# Mutating a nanobody against the heme-degrading monooxygenase HmoA

The target, from Actinomycetes HmoA: MYVAMFWAKVRPEWQNEEYASIGMRMFERASSMPGFVALHKFDVPDGRELAIAYFETAEAMDAWYHDPEHRAVQVLGRQEILEDYTIEILEMTRSYTKSSSTFTHTDEEQRAADRVVGEARAS

The starting nanobody: EVQLVESGGGLVQPGGSLRLSCAASGFTGNIRFTGWFRQAPGQEREFVALIVHRPDTTDYEDSAKGRFTISRDNAKNTVYLQMNSLKPEDTGVYFCAAFVFNRPVVKTSMYWGQGTQVTVSS

The predicted pose of the binder on its target:
Amino acid sequence: MYVAMFWAKVRPEWQNEEYASIGMRMFERASSMPGFVALHKFDVPDGRELAIAYFETAEAMDAWYHDPEHRAVQVLGRQEILEDYTIEILEMTRSYTKSSSTFTHTDEEQRAADRVVGEARAS
Amino acid sequence: EVQLVESGGGLVQPGGSLRLSCAASGFTGNIRFTGWFRQAPGQEREFVALIVHRPDTTDYEDSAKGRFTISRDNAKNTVYLQMNSLKPEDTGVYFCAAFVFNRPVVKTSMYWGQGTQVTVSS
């Protein structure tokens, strides 16, 4: 499981309905990509936005970042929309839920629980 | 509906030049950016160049920098890709794409042309 964390400071003049529309389009594109698992977006208390995207494999994540529409939005983001940004790429090594953490687990049981968490978050 | 028509493709020798055109018509919203993408046989479609409309800011993939120039003629609703010092690896179908912000129903959409063939070989 690969995770992209995108931290963004959106310029005040772009905190508008056009930006929201671009975001909705990007969610639609990402959710149609092979190997997409989930995408979550948060307002951070320091005024930034955080988007967390989950993909099954590194190849699926790379395909998303090379998607033509996403690539064009990245350029617009870098040049016009964003005051600043940080991208963090992570490999998920372990995942637990309340149901998986209430038991003593073998490595196989833990891997099965991790798969269930990934499936439950797919949208 | 937005229609994008590419033209200017052809056969050229290595080191030669071509100018691609992308004419846009039929749109009801604002084009925010226009891009050129290329696809070689058996390959994925690759980014080549992008122009953000107003203020006409450009970006290029690394191998295109210094050789290709994207520009816009607003009066003609046309975007150009000037390709100089062409190499065999530039061979492919070149697609124009436009990213449009629509009103009054707020929606962002991307439209693609049908493509124009560029072949660089001796």
């Amino acid at each position: 499981m690969y995770v992209a964390m995108f931290w963004a400071k959106v310029r005040p003049e772009w905190q508008n309905e056009e930006y929201a529309s671009i975001g909705m389009r990007m969610f639609e594109r990402a959710s149609s990509m092979p190997g997409f698992v989930a995408l979550h977006k948060f307002d951070v208390p320091d005024g930034r936005e955080l988007a967390i995207a989950y993909f099954e494999t590194a190849e699926a994540m790379d395909a998303w970042y090379h998607d033509p529409e996403h690539r064009a939005v990245q350029v617009l983001g870098r040049q016009e929309i964003l005051e600043d940004y940080t991208i963090e790429i992570l490999e998920m090594t372990r995942s637990y839920t309340k149901s998986s953490s209430t038991f003593t687990h073998t490595d196989e049981e833990q891997r099965a629980a991790d798969r269930v968490v990934g499936e439950a978050r797919a949208s | 509906e937005v229609q994008l028509v590419e033209s200017g493709g052809g056969l050229v020798q290595p080191g030669g030049s071509l100018r691609l055109s992308c004419a846009a018509s039929g749109f009801t919203g604002n084009i925010r950016f226009t891009g050129w993408f290329r696809q070689a046989p058996g390959q994925e479609r690759e980014f080549v160049a992008l122009i953000v409309h107003r203020p006409d800011t450009t970006d290029y993939e690394d191998s295109a920098k210094g050789r290709f120039t994207i520009s816009r003629d607003n009066a003609k609703n046309t975007v150009y890709l000037q390709m100089n010092s062409l190499k065999p690896e530039d061979t492919g179908v070149y697609f124009c794409a436009a990213f449009v912000f629509n009103r009054p129903v707020v929606k962002t959409s991307m439209y693609w042309g049908q493509g124009t063939q560029v072949t660089v070989s001796s």

The site spans two helical stretches of HmoA, E17 to R25 and P68 to E80. Target residues I22, A72, V73, V75 and L76 offer a nonpolar surface, flanked by the acidic E17, E18 and E80. The nanobody's CDR3 reaches both stretches, CDR2 lies toward target Q79, and framework residues cover target P68 and R71.

Residues are numbered sequentially along each chain, without an antibody scheme. Each candidate is made from the parent sequence, the best design so far. All structures and binding effects are computed rather than measured, and may be mistaken.

## F101Y

In CDR3, F101 rests against target E17, E18 and S21. F101Y, compared with the parent sequence, is predicted to preserve affinity. The tyrosine retains only the E18 contact, and its hydroxyl appears to add nothing useful, so F101 stays.

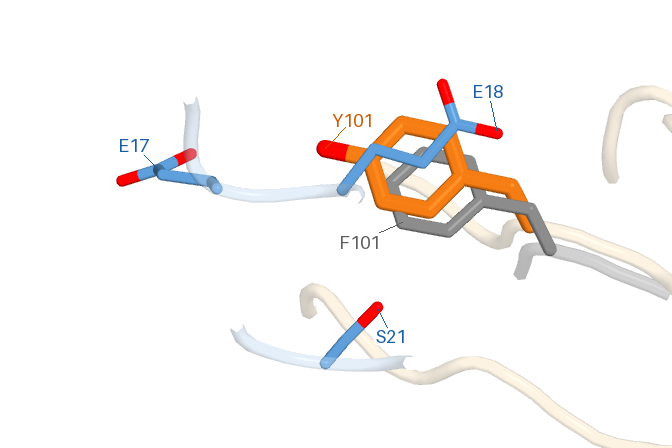
F101Y near target E17, E18 and S21, with the old side chain gray, the new one orange and target residues blue. Dashes in these pictures mark polar contacts in a single prediction; the discussion ignores those that don't recur across predictions.

## F33S

F33 in CDR1 lies on target A72 and L76. The F33S mutant should, by prediction, bind far more avidly than the parent sequence, and is carried forward.

Serine only grazes A72. Nanobody M110 gains target P68, while target S21 loses its contact with nanobody F101 and its backbone hydrogen bond with nanobody T108. These shifts do not readily explain the gain, though the large ring may have crowded the helix.

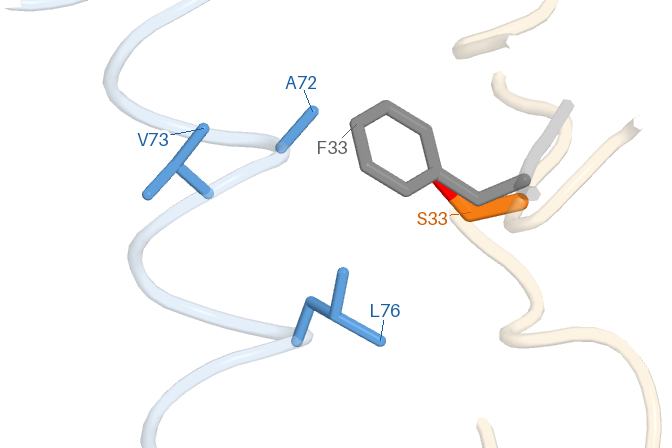
F33S beside target A72, V73 and L76.

## F99G

CDR3's F99 now sits against target I22, A72, V73 and L76. If F99G is made, predicted binding is far poorer. No reliable bound arrangement emerges, probably because glycine removes a nonpolar anchor joining both helical stretches and loosens the loop.

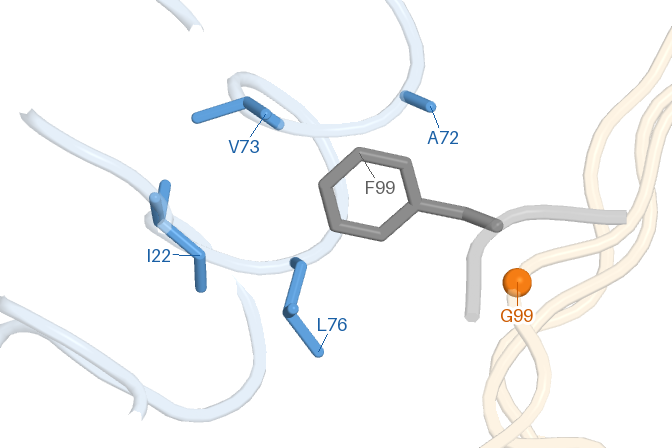
F99G laid onto the parent's pose, with target I22, A72, V73 and L76.

## T57I

T57 in CDR2 hydrogen-bonds to target Q79. T57I is predicted to reduce affinity relative to the parent sequence. Isoleucine still touches Q79 but has no hydroxyl, suggesting that this amide prefers a small polar neighbor.

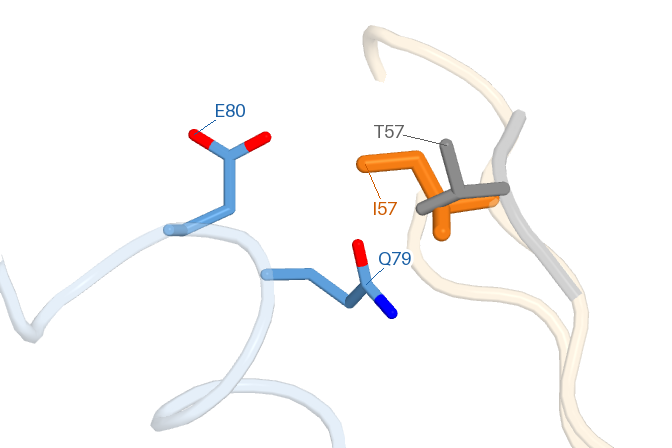
T57I beside target Q79 and E80.

## P55I

CDR2's P55 makes only glancing contact with target E80. The P55I mutant is expected to bind much more avidly than the parent sequence, and replaces it.

Isoleucine finds no lasting contact of its own, but neighboring R54 now lies against E80 and forms a salt bridge with it. Removing proline may free the loop to place that arginine, outweighing packing lost at target E17, E18 and L76.

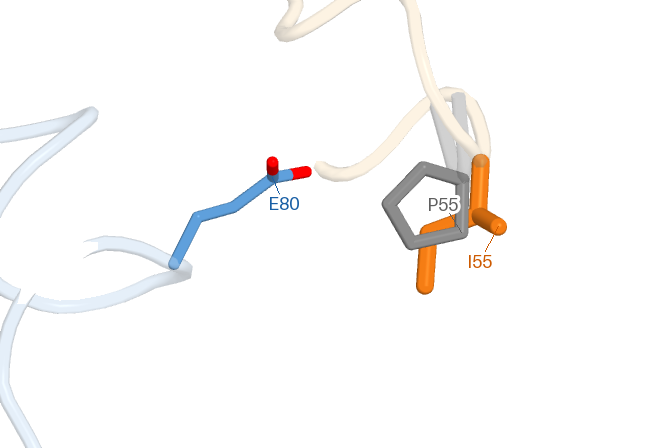
P55I near target E80.

## V52N/M110W

V52 in CDR2 touches target E80, and M110 in CDR3 covers target P68 and E69. With V52N/M110W, modelled binding is far poorer.

Asparagine hydrogen-bonds to target Q79 and E80. Tryptophan extends to target A72, which nanobody F99 loses. The indole may disturb that anchor, or burying asparagine may cost more than its bonds repay; the pair cannot separate these effects.

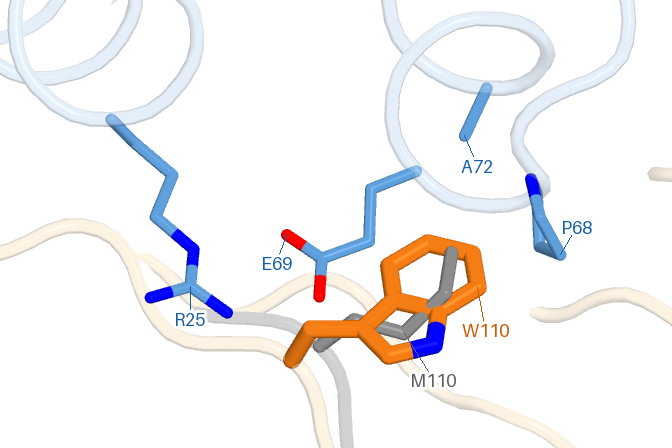
M110W with target R25, P68, E69 and A72.

## F99R/F101Y

Within CDR3, F99 occupies the nonpolar patch around target V73, and F101 touches target E18. F99R/F101Y is predicted to reduce affinity sharply, and the nanobody cannot be placed with confidence. Since F101Y alone is neutral in an earlier background, the likelier cause is putting a charge on that patch.

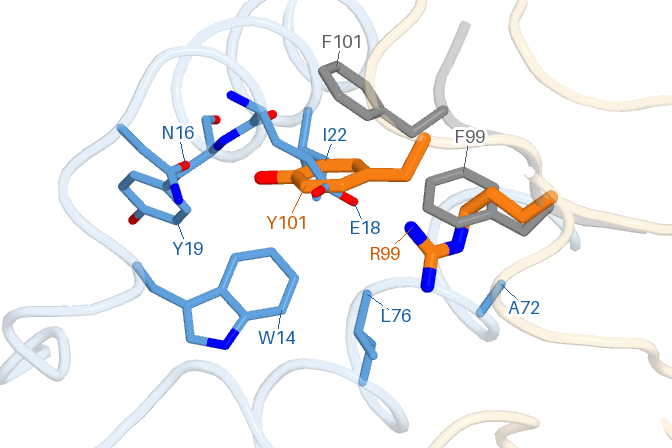
F99R/F101Y laid onto the parent's pose, with target residues including E18, I22, A72 and L76.

## R32H/F101Y

CDR1's R32 forms a salt bridge with target E18, which nanobody F101 also touches. The R32H/F101Y mutant is expected to bind far less avidly than the parent sequence. There is no trustworthy complex to inspect, but histidine, shorter and mostly uncharged, would be a poor substitute in that bridge.

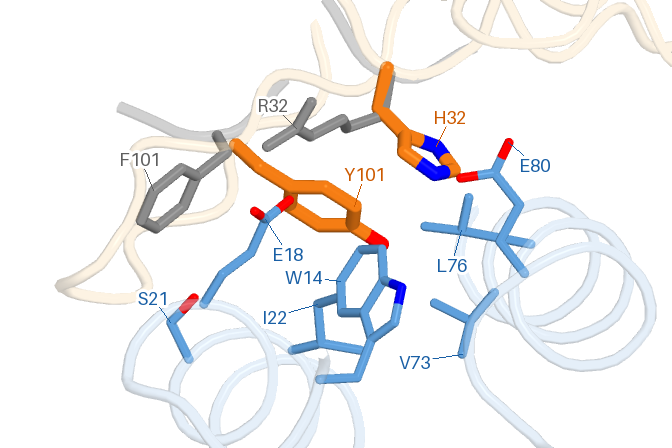
R32H/F101Y laid onto the parent's pose, with target residues including W14, E18 and L76.

## F99V

Nanobody F99 spans target I22, A72, V73 and L76. If F99V is made, binding is expected to be poorer.

Valine merely brushes A72 and L76. Nanobody R32 and F47 gain packing, while nanobody D59 loses its salt bridge to target R71. Nonpolar character alone seems insufficient here without the ring's reach.

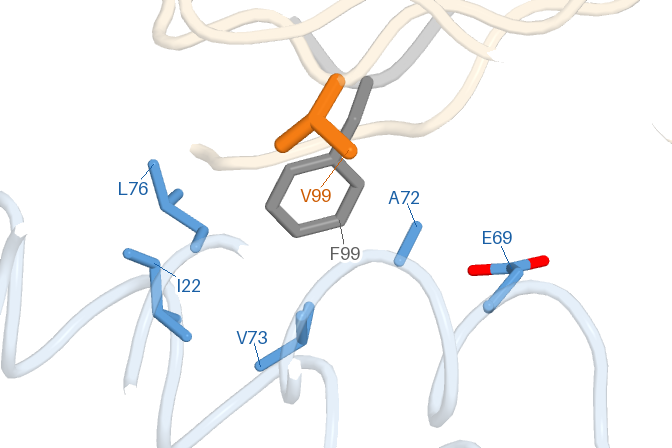
F99V with target I22, A72, V73 and L76.

## R54H/M110W

CDR2's R54 pairs with target E80, while CDR3's M110 lies on target P68 and E69. R54H/M110W, compared with the parent sequence, is predicted to reduce affinity greatly.

Histidine replaces the salt bridge with a hydrogen bond, tryptophan trades target P68 for A72, and CDR2's hydrogen bonds to target Q79 disappear. Lost charge and added bulk could both contribute. Both M110W candidates fare badly, but neither isolates that mutation.

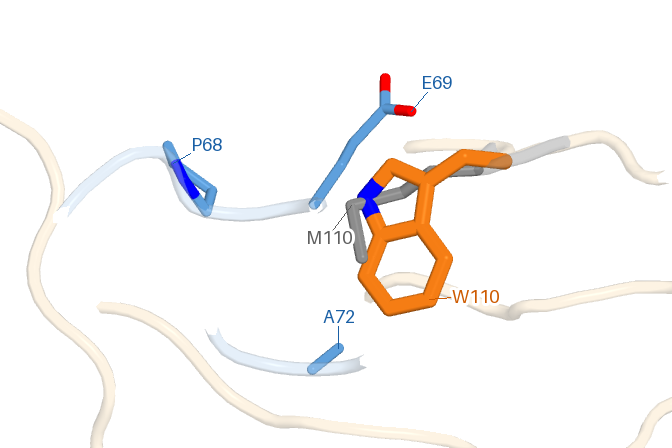
M110W beside target P68, E69 and A72.

## F101L/T108V

In CDR3, F101 touches target E18, while T108 hydrogen-bonds to target S21 and rests on I22. The F101L/T108V mutant should, as modelled, bind far less avidly than the parent sequence.

Leucine keeps E18. Valine touches target I22 and R25 but bonds to S21 only through backbone, and nanobody R103 loses its salt bridge to target E17. Removing the hydroxyl, the ring or both may shift the loop.

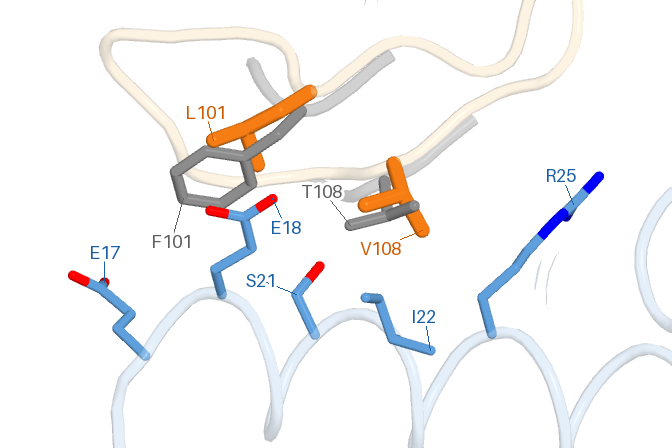
F101L/T108V with target E17, E18, S21, I22 and R25.

## R32L/V106T

Nanobody R32 pairs with target E18, and CDR3's V106 leans on target E17. If R32L/V106T is made, predicted binding is poorer.

Leucine moves onto target I22 and L76, while threonine scarcely reaches target E17 and S21. CDR2 gains packing but loses its hydrogen bonds to target Q79, and nanobody F99 loses I22. The added packing apparently cannot offset these losses and the missing salt bridge.

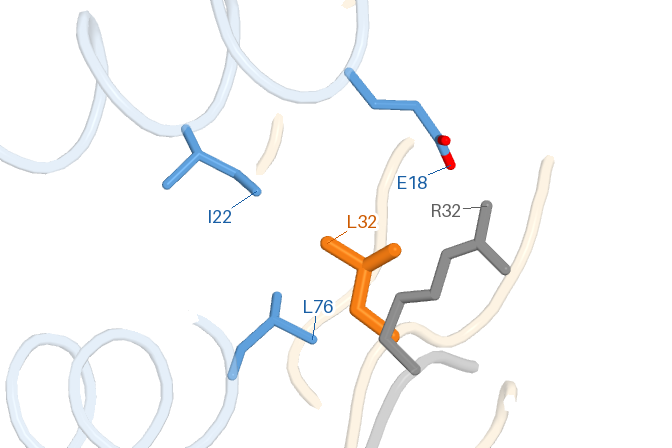
R32L with target E18, I22 and L76.

## R32N/V52S

Nanobody R32 and V52 meet target E18 and E80, respectively. R32N/V52S is predicted to reduce affinity markedly against the parent sequence.

Asparagine only skims target W14 and L76, and serine hydrogen-bonds to E80. Salt bridges to target E18 and R71 vanish. Every candidate replacing R32 fares worse, which suggests its charge matters, although each carries a second mutation.

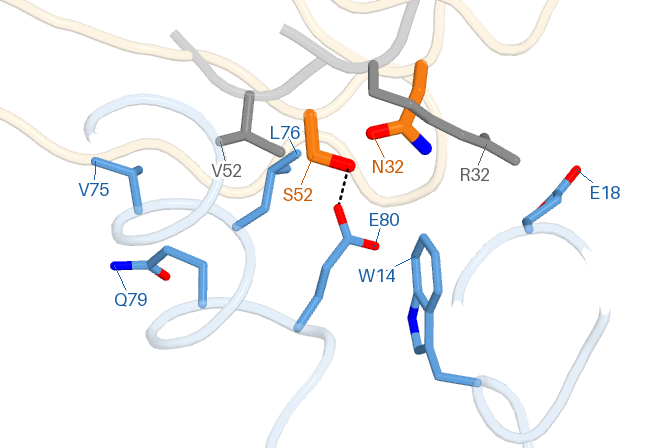
R32N/V52S with target residues including W14, E18, L76 and E80.

## L50Y

L50 in CDR2 nestles against target A72 and V75. The L50Y mutant is expected to bind less avidly than the parent sequence. Tyrosine keeps these contacts and reaches target R71, which loses its salt bridge with nanobody D59. The larger ring may intrude on that pairing.

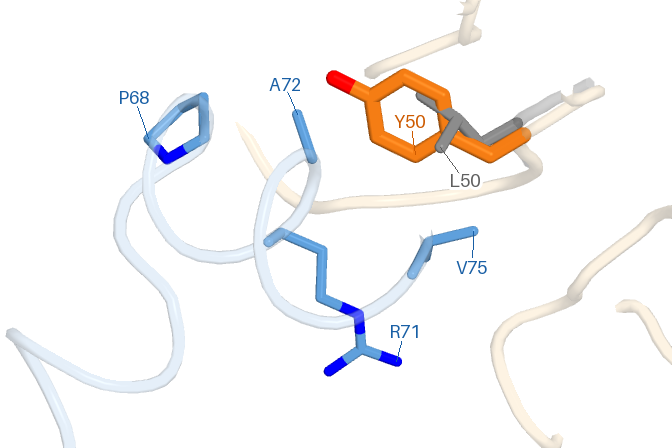
L50Y with target P68, R71, A72 and V75.

## V52L/T108S

CDR2's V52 touches target E80, and CDR3's T108 meets target S21 and I22. If V52L/T108S is made, binding is predicted to be better, and both mutations are kept.

Leucine spreads across target V75, L76, Q79 and E80. Serine preserves the S21 hydrogen bond and I22 contact while also packing against S21. Nanobody T57 and T58 lose their hydrogen bonds to Q79, though T57 still touches it. Broader packing with a retained hydroxyl plausibly explains the gain, but neither mutation can take sole credit.

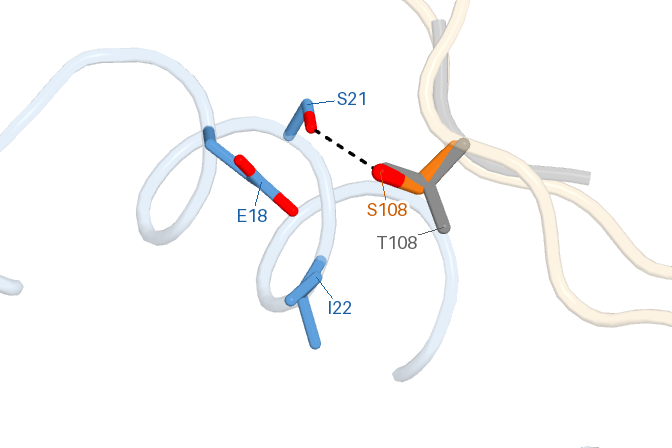
T108S beside target E18, S21 and I22.

## The resulting nanobody

The best design carries F33S/V52L/P55I/T108S and is predicted to bind far better than the start, with a confidently modelled interface.

Its sequence: EVQLVESGGGLVQPGGSLRLSCAASGFTGNIRSTGWFRQAPGQEREFVALILHRIDTTDYEDSAKGRFTISRDNAKNTVYLQMNSLKPEDTGVYFCAAFVFNRPVVKSSMYWGQGTQVTVSS

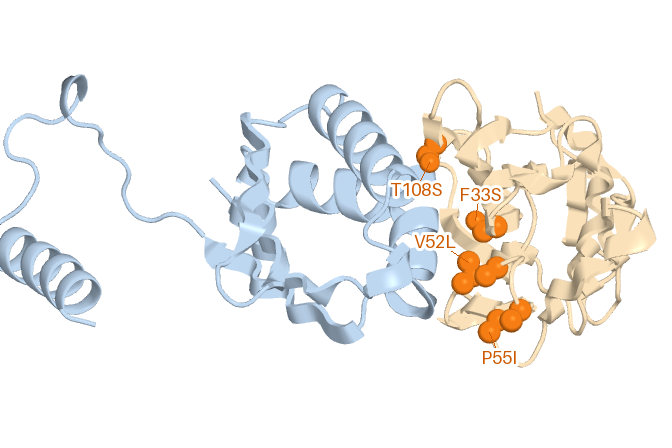
The final complex, with HmoA pale blue, the nanobody pale orange and side chains that differ from the start as orange spheres.

## What HmoA wants from a binder

The predictions favor a nonpolar center: the binder's F99 ring on target I22, A72 and V73, and leucines at binder positions 50 and 52 along the helix around target V75. Binder F37, M110 and W112 cover target P68.

Around that center, they favor complementary charges, with binder R32, R54 and R103 facing target E18, E80 and E17, and binder D59 facing target R71 and R78. Small hydroxyl-bearing side chains suit binder positions 33, 57 and 108, an aromatic ring suits 101, and isoleucine is preferred to proline at 55.

They argue against shrinking or charging binder F99, removing the flanking arginines, and placing bulky rings at 33, 50 or, less certainly, 110. Extra contacts are not expected to help when they cost a salt bridge.